# Fitting a minibinder to a Deinococcus response regulator

A phenylalanine on one helix of the target touches five side chains of the starting binder at once. That target is a response regulator from Deinococcus taeanensis, possibly a single domain of it, and its partner is a helical minibinder of 84 residues. All structures and binding effects here come from computation, and none was measured in an experiment.

Target: MPSGAHETLSLMVVDDHEPDRMLVEEAFALLPYPVRIYCCSTGPEALAWLRDPARPRPDVILLDLNMPLMTGFDVLQAIRDDPALSAQPVVILSTSDVPDDIRRAYHLRAGAYCVKRVDFAGLLQQVEAMVRFWQHARFPHWPAGQTAGASEA

Starting binder: MSLKERIEEFLKEILPALKEYLEDEIYRPLALALAFFWMGVETQDDDEIIEESVKFRFEQWQERVKDNEELREEIKELFEKYIQ

Backbone model:
């Protein structure tokens, strides 16, 4: 039972827009459950990270679609085409609500498509709802070694 | 129950079934991705897109557990119960 499964949960946020990355970090920082967040601002940076054995592999990648150099779809395709990365859970987090973008993401085996909220209060409410659902999933406590409670009320 | 409420219940019943059969290091990131899936469904207003998204996820789970007939059938029964 206790192996690497009790380590702190981790996200990689891949988004070239710093304010959006900061909103995600701030929303998770207000929760009583620490999550480690790695940030990349471009697709090539994210892929280099994932392919570097000295770097930690995130539990989930939150991936924006609109980025310079490589779009989020280009990044997702590259992940699926690489046998070492092909099973990596990827969640699209984008302002696009276009149905064809959503269908394309799922065709490329995205685990979720989340339409990005631009207001902090809305994002926080969504993250709180997601965490309540996640707690039902019988995860080990986040983070490993910390008790649930109002450590940051 | 509304479509979103049915999906929430479907996901809540699938999670313990997957937990029972998967190693923690495999289950944990998949369950986190599924929690994000719920967040995405909650923010979507187009029922046709929601239904299509759930069908994609169901097919992904069917493929993932293809070597465990009992679990595969359980997930199928849950999908039929809540989604169809």
């Amino acid at each position: 039972m206790p192996s690497g499964a009790h380590e702190t949960l981790s996200l990689m946020v891949v988004d070239d827009h710093e304010p959006d990355r900061m909103l995600v970090e701030e929303a998770f920082a207000l929760l009583p459950y620490p999550v480690r967040i790695y940030c990349c601002s471009t697709g090539p940076e994210a892929l280099a990270w994932l392919r570097d054995p000295a770097r930690p592999r995130p539990d989930v990648i939150l991936l924006d679609l609109n980025m310079p150099l490589m779009t989020g779809f280009d990044v997702l395709q590259a992940i699926r085409d690489d046998p070492a990365l092909s099973a990596q859970p990827v969640v699209i987090l984008s302002t696009s609500d276009v149905p064809d973008d959503i269908r394309r993401a799922y065709h490329l085996r995205a685990g979720a498509y989340c339409v990005k909220r631009v207001d902090f209060a809305g994002l926080l409410q969504q993250v709180e709802a997601m965490v309540r659902f996640w707690q039902h999933a019988r995860f080990p406590h986040w983070p490993a070694g910390q008790t649930a409670g109002a450590s940051e009320a | 129950m509304s479509l979103k409420e049915r999906i929430e219940e479907f996901l809540k019943e699938i999670l313990p079934a997957l937990k029972e059969y998967l190693e923690d290091e495999i289950y944990r990131p998949l369950a986190l991705a599924l929690a994000f899936f719920w967040m995405g469904v909650e923010t979507q207003d187009d029922d046709e897109i929601i239904e299509e998204s759930v069908k994609f996820r169901f097919e992904q789970w069917q493929e993932r557990v293809k070597d465990n007939e009992e679990l595969r059938e359980e997930i199928k029964e849950l999908f039929e119960k809540y989604i169809q």

The phenylalanine is target F133, met by binder L11, K12, L15, A35 and W38. Binder helix 2 also crosses a hydrophobic patch around target V60, V91 and M130, while helix 3 lies against target Y106. Each candidate is built on and compared with the baseline, the best design so far.

## 1. I49L/E69P

Binder I49 rests on target P99 and I102, and E69 has no steady partner. What does I49L/E69P do? It is predicted to stabilize the complex and becomes the baseline. L49 keeps both contacts and adds target R103. Leucine may fit this helix better, though P69 could also contribute.

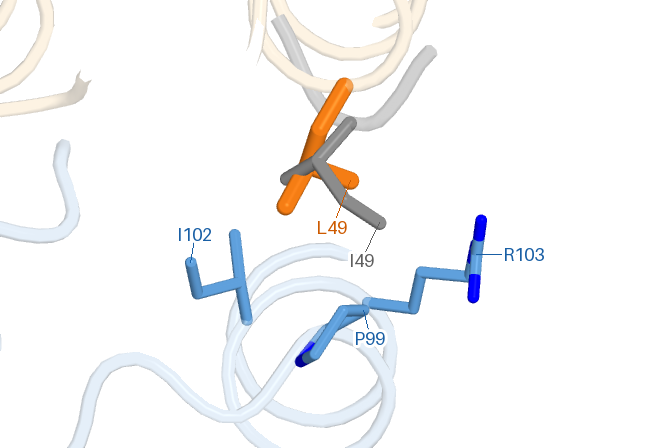
I49L beside target P99, I102 and R103, with the old side chain gray, the new one orange and target residues blue. Here and below, any dashes link polar atoms that lie close in one sampled model; the text goes by what most predictions agree on, which may be fewer bonds.

## 2. L11F/R28W

Binder L11 touches target F133, while R28 sits near the like charge of target R138. How do the aromatics of L11F/R28W fare? They are expected to hurt badly. F11 still meets F133 and W28 finds target H6 and W134, but binder K12 leaves F133. The added bulk may disturb the packing there.

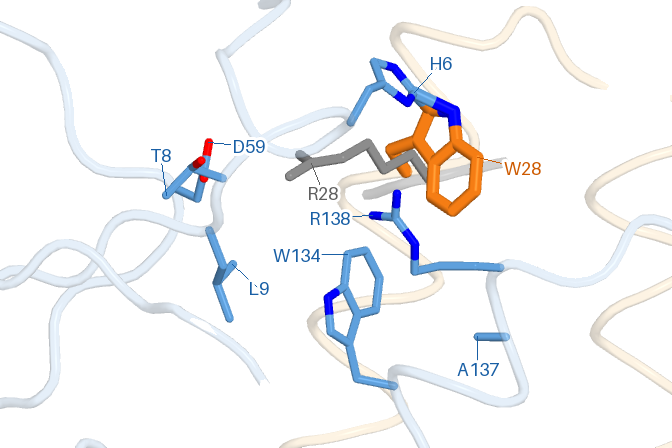
R28W among target H6, D59, W134 and R138.

## 3. E13H/K81N

Neither E13 nor K81 of the binder steadily touches the target. Does E13H/K81N matter? By the model, this candidate is far less likely to bind. It cannot be placed reliably on the target, so contacts offer no explanation.

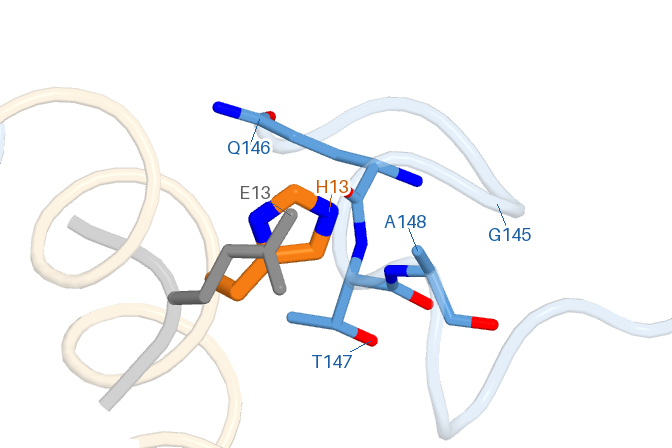
E13H, laid onto the earlier design's pose, near target G145, Q146 and T147.

## 4. A33E/S53V

Binder A33 has no regular partner, and S53 lies against target Y106. What follows from A33E/S53V? The result is a better predicted binder, and both substitutions carry forward. E33 reaches target P89 and G111, V53 stays on Y106, and binder T43 gains a hydrogen bond to target Q126 while leaving V115. Valine plausibly suits an aromatic ring better than serine, but the two effects cannot be separated.

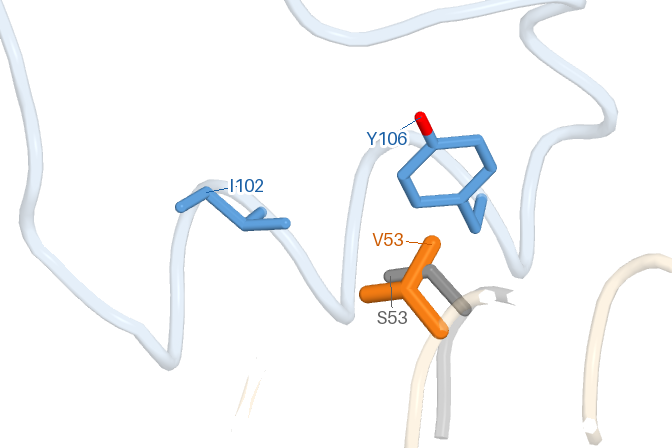
S53V with target I102 and Y106.

## 5. L11M/R28Q

Binder R28 now forms salt bridges with target E7 and D59, and L11 remains on target F133. Where does L11M/R28Q lead? A much weaker binder is expected. M11 keeps its contact, but Q28 only grazes target W134, and the hydrogen bond to target Q126 disappears. Either the lost charge pairs or altered packing at F133 could be responsible.

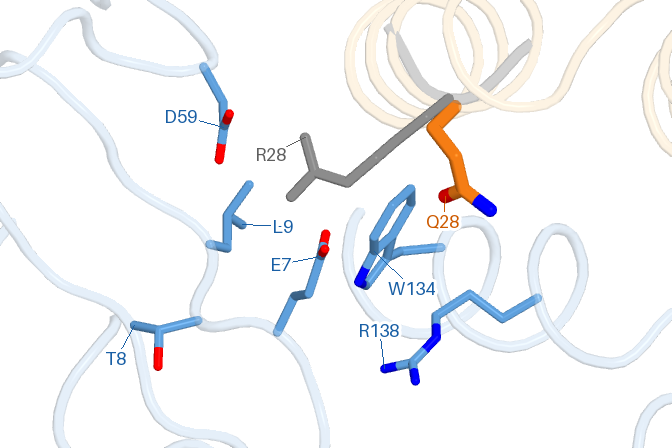
R28Q near target E7, D59 and W134.

## 6. F36W/E52D

Binder F36 nestles among target L11, V60, L62, V91 and M130, and binder E52 pairs with target R103. What happens with F36W/E52D? It is predicted to destabilize the complex greatly. W36 trades target L11 and V60 for target F28, while D52 keeps the salt bridge but loses its packing. The larger ring may sit awkwardly, and the shorter acid may add to the cost.

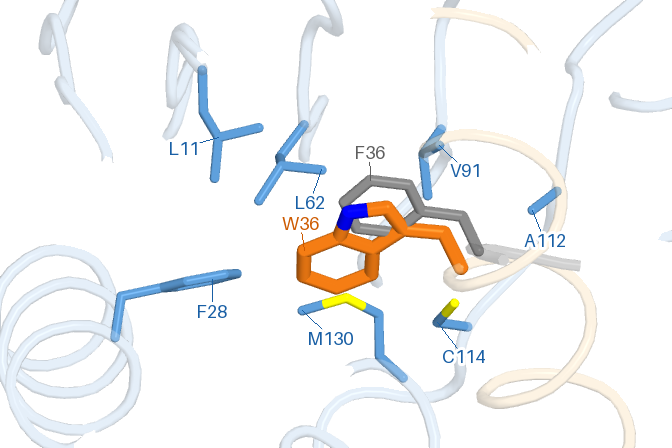
F36W among target L11, F28, L62, V91 and M130.

## 7. P29K/T43S/F56I/R57K

On binder helix 2, P29 brushes target P89 and T43 hydrogen-bonds to target Q126. On helix 3, F56 touches target Y106 and H107, and R57 bonds to the backbone of target G111. What is the net effect of P29K/T43S/F56I/R57K? The set is expected to help, and all four join the baseline.

S43 and K57 hydrogen-bond to the target backbone at V115 and A110, respectively. I56 keeps the old partners, and K29 has none. Elsewhere, binder K19, A31 and Q60 gain contacts with target W142, W134 and R109. The binder may be settling more closely overall, with no single substitution earning the credit.

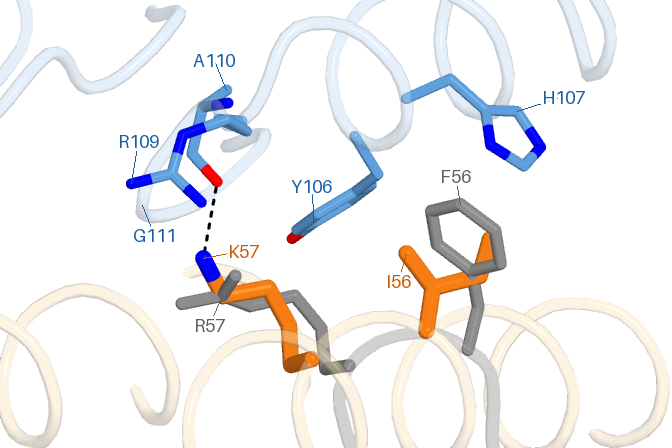
R57K and F56I beside target Y106, H107, A110 and G111.

## 8. K12N/M39F

Binder K12 lies on target F133 and H136, while M39 fits among target C114, Q126, V127 and M130. How does K12N/M39F compare? It is a far poorer predicted binder. N12 hardly reaches its partners, and F39 loses V127. A rigid ring may be unable to follow methionine's flexible path, although the shortened residue 12 is also a suspect.

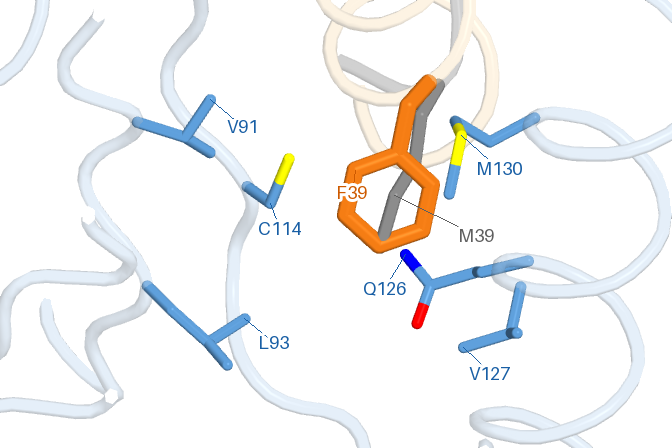
M39F among target C114, Q126, V127 and M130.

## 9. K12E/M39F

Starting from those same contacts, what if the pair is K12E/M39F? This too is expected to hurt severely. E12 holds target F133 and H136, yet F39 again misses target V127, and binder helix 1 loses contacts with target W142. The shared M39F is the likelier cause, though it is not tested alone.

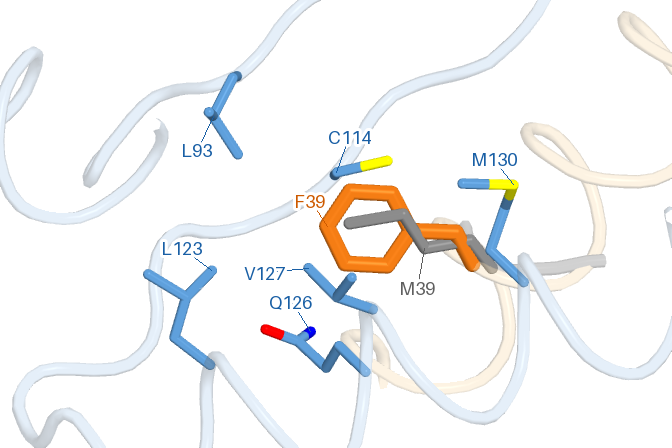
M39F with target L93, C114, L123 and V127.

## 10. L11Q/L32K

Binder L32 covers target L9, D59, V60 and W134, and binder L11 meets target F133. What does the more polar L11Q/L32K bring? The model makes it less likely to bind. Q11 stays on F133, and K32 forms salt bridges with target E7 and D59 but gives up V60. New charge pairs may not repay lost hydrophobic burial.

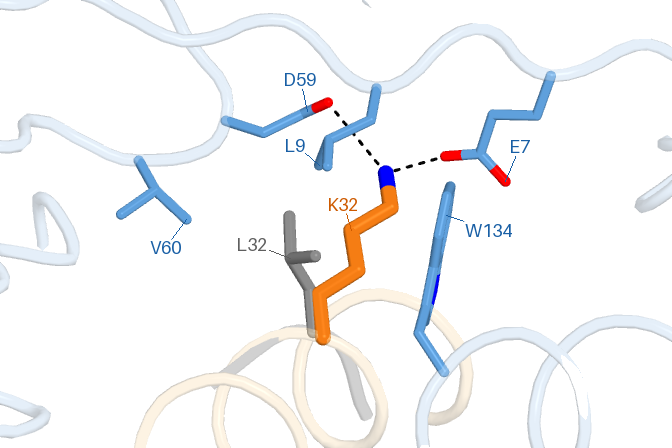
L32K near target E7, D59, V60 and W134.

## 11. K12L/E13S

Binder K12 contacts target F133 and H136, and E13 just reaches target Q146. What comes of removing both charges with K12L/E13S? Predicted binding is about the same, so the baseline stands. L12 keeps both partners and S13 has none, suggesting that position 12 can work through its hydrocarbon alone. Helix 1 also loses contacts with target W142, which therefore seem dispensable.

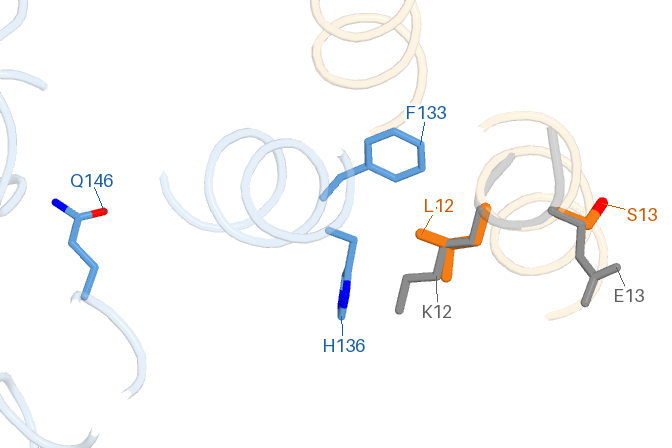
K12L and E13S beside target F133, H136 and Q146.

## 12. E13L/R28L

Binder R28 now bonds to the backbone of target H6 and T8 and pairs with D59, while binder E13 skims target Q146. How does E13L/R28L turn out? The complex's predicted stability hardly changes. L13 makes no steady contact, and L28 leans on target W134 and R138. Nonpolar packing and relief from charge repulsion may offset the lost bonds.

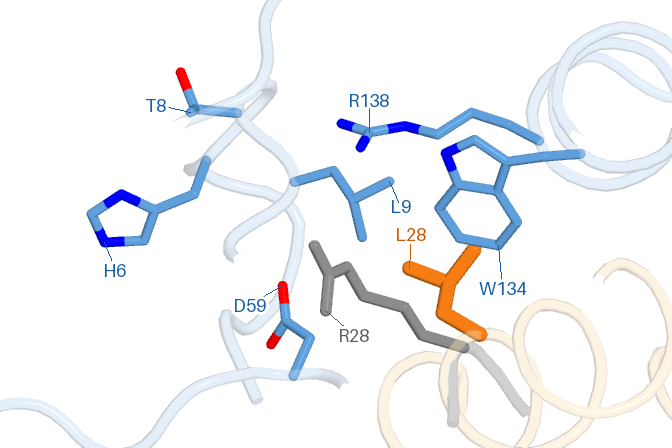
R28L among target H6, T8, D59, W134 and R138.

## 13. R28N/F36Q

With binder R28 paired to target D59 and F36 in the hydrophobic patch, what should we expect of R28N/F36Q? By the model, it is about as likely to bind as the baseline. N28 touches target W134, and Q36 retains only target V60 and V91. Binder E42 gains a hydrogen bond to target Q125 and contact with A129. That may compensate, but the contacts do not fully explain this tolerance.

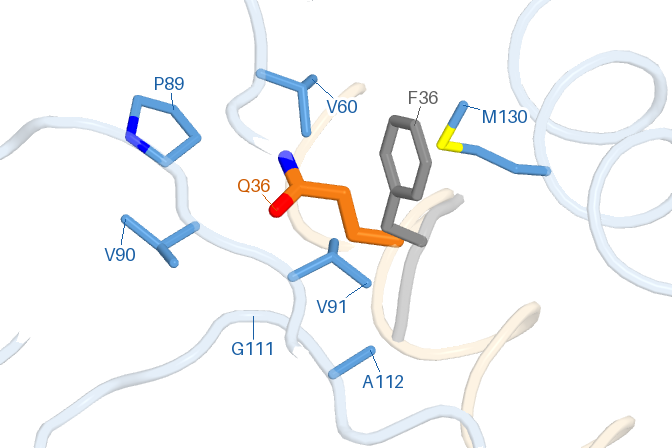
F36Q with target V60, V91 and M130.

## 14. E20D/L34M

Binder E20 lacks a lasting contact, and L34 touches target F133. Does E20D/L34M shift the balance? It is expected neither to help nor to hurt appreciably. D20 remains unengaged and M34 stays on F133, probably because both substitutions preserve the original chemistry.

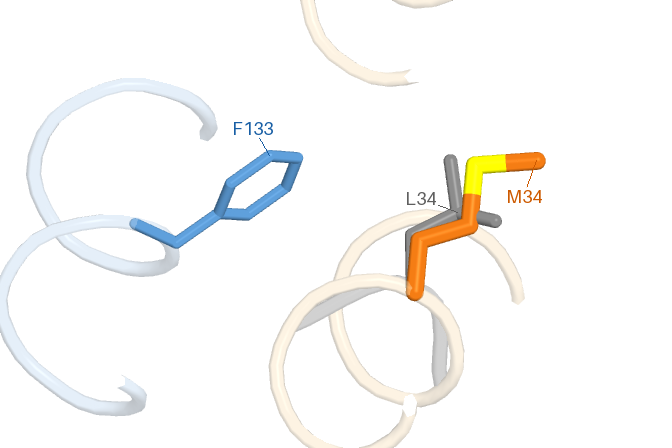
L34M beside target F133.

## 15. R28V/F36Y/W38Y/L49R

Binder R28 pairs with target D59, and F36 occupies the hydrophobic patch. Binder W38 covers target A129 and F133, while L49 meets target P99, I102 and R103. What does R28V/F36Y/W38Y/L49R yield? It is expected to be a much weaker binder.

V28 touches only target W142, Y36 keeps just target V60 and V91, and Y38 loses F133. R49 bonds to the backbone of target D97 but leaves R103. Thinner packing in several places probably adds up.

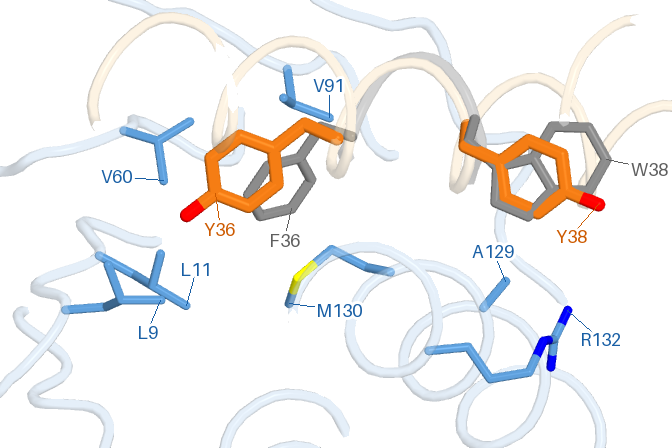
F36Y and W38Y among target V60, V91, A129 and M130.

## 16. L11F/L15Y/A31S/A35E

Binder L11 and L15 both touch target F133, A31 meets target W134, and A35 tucks against target M130, F133 and W134. How does this cluster respond to L11F/L15Y/A31S/A35E? Strong destabilization is predicted. F11 and Y15 lose steady contact, S31 merely brushes target A137, and E35 keeps only F133. Larger side chains may pry the helices away from the target.

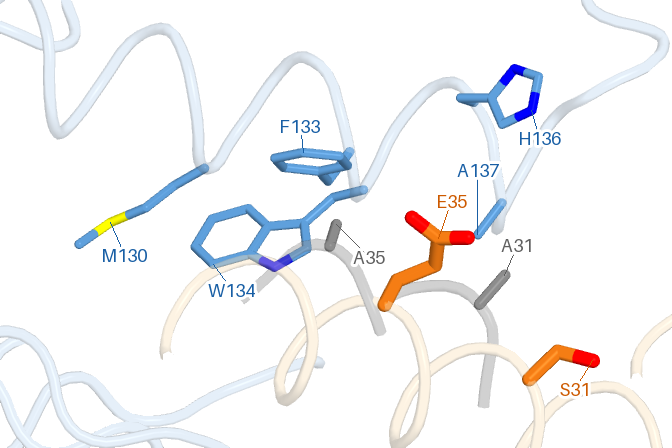
A35E and A31S near target M130, F133, W134 and A137.

## 17. A35E/L49E

Binder A35 sits against target M130, F133 and W134, and L49 against target P99, I102 and R103. What about two acids, A35E/L49E? This is a far poorer predicted binder. E35 loses M130, and E49 loses I102 while forming a salt bridge with R103. Burying a charge in alanine's small nonpolar space is probably costly, though E49 may share the blame.

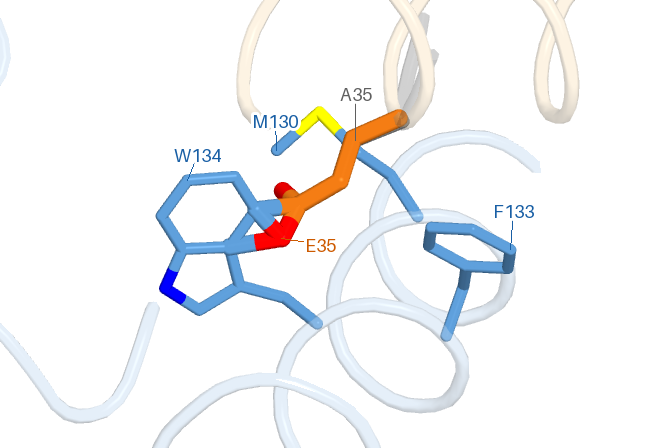
A35E with target M130, F133 and W134.

## 18. L32W/Q60M

Binder L32 contacts target L9, D59, V60 and W134, and Q60 bonds to the backbone of target Y106. Which way does L32W/Q60M go? It is expected to hurt. W32 exchanges D59 and V60 for target W142, and M60 touches target R109 without the hydrogen bond. Binder Y27 also loses its bond to target A137. Like lysine, tryptophan may fit less well than leucine beside V60.

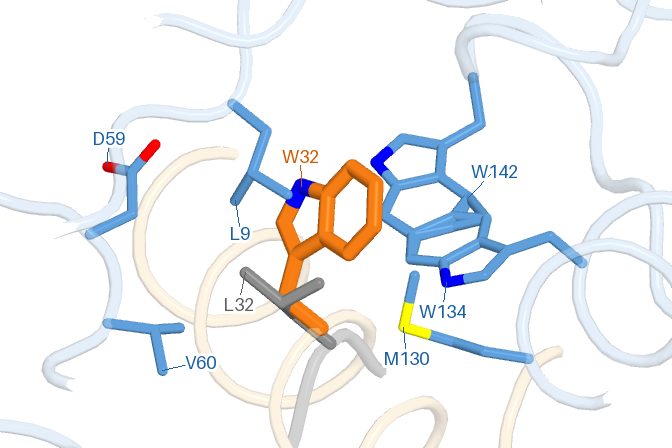
L32W among target L9, V60, W134 and W142.

## What the target wants

The best design is candidate 7, a far better predicted binder than the start, with a confidently modelled interface. It carries P29K/A33E/T43S/I49L/S53V/F56I/R57K/E69P.

Final binder: MSLKERIEEFLKEILPALKEYLEDEIYRKLALELAFFWMGVESQDDDELIEEVVKIKFEQWQERVKDNPELREEIKELFEKYIQ

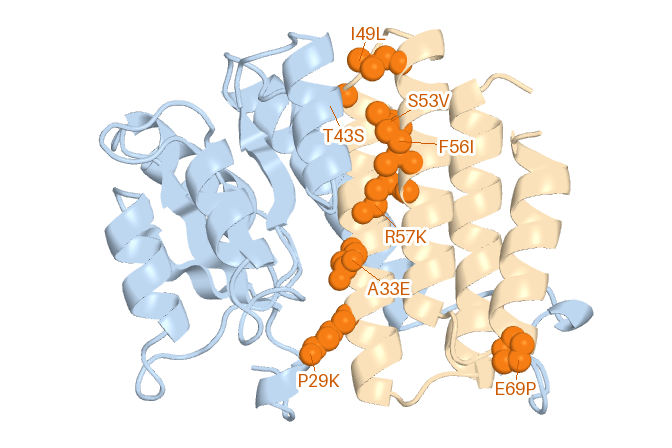
The final complex, with the target pale blue, the binder pale orange and side chains that differ from the start as orange spheres.

Because substitutions always come in groups here, preferences at single positions are inferences. The predictions favor close nonpolar packing around target M130, F133 and W134. On the binder, that means leucines at 11, 15 and 32, a small alanine at 35, W38, and a flexible methionine at 39 reaching target V127. Binder F36 covers the hydrophobic strands. Glutamine is tolerated there in one combination, whereas candidates with tryptophan or tyrosine fare much worse.

Along target P99 to H107, the predictions favor aliphatic binder residues L49, V53 and I56, with E52 paired to target R103. Binder S43, K57 and Q60 supply hydrogen bonds to the target backbone. Binder positions 12 and 28 can each do without a positive charge, and 20 and 34 accept conservative changes.

The predictions weigh against charges at binder 32 or 35 and bulky rings at 11, 32 or 39. On this surface, they favor keeping a snug hydrophobic contact over trading it for a new salt bridge.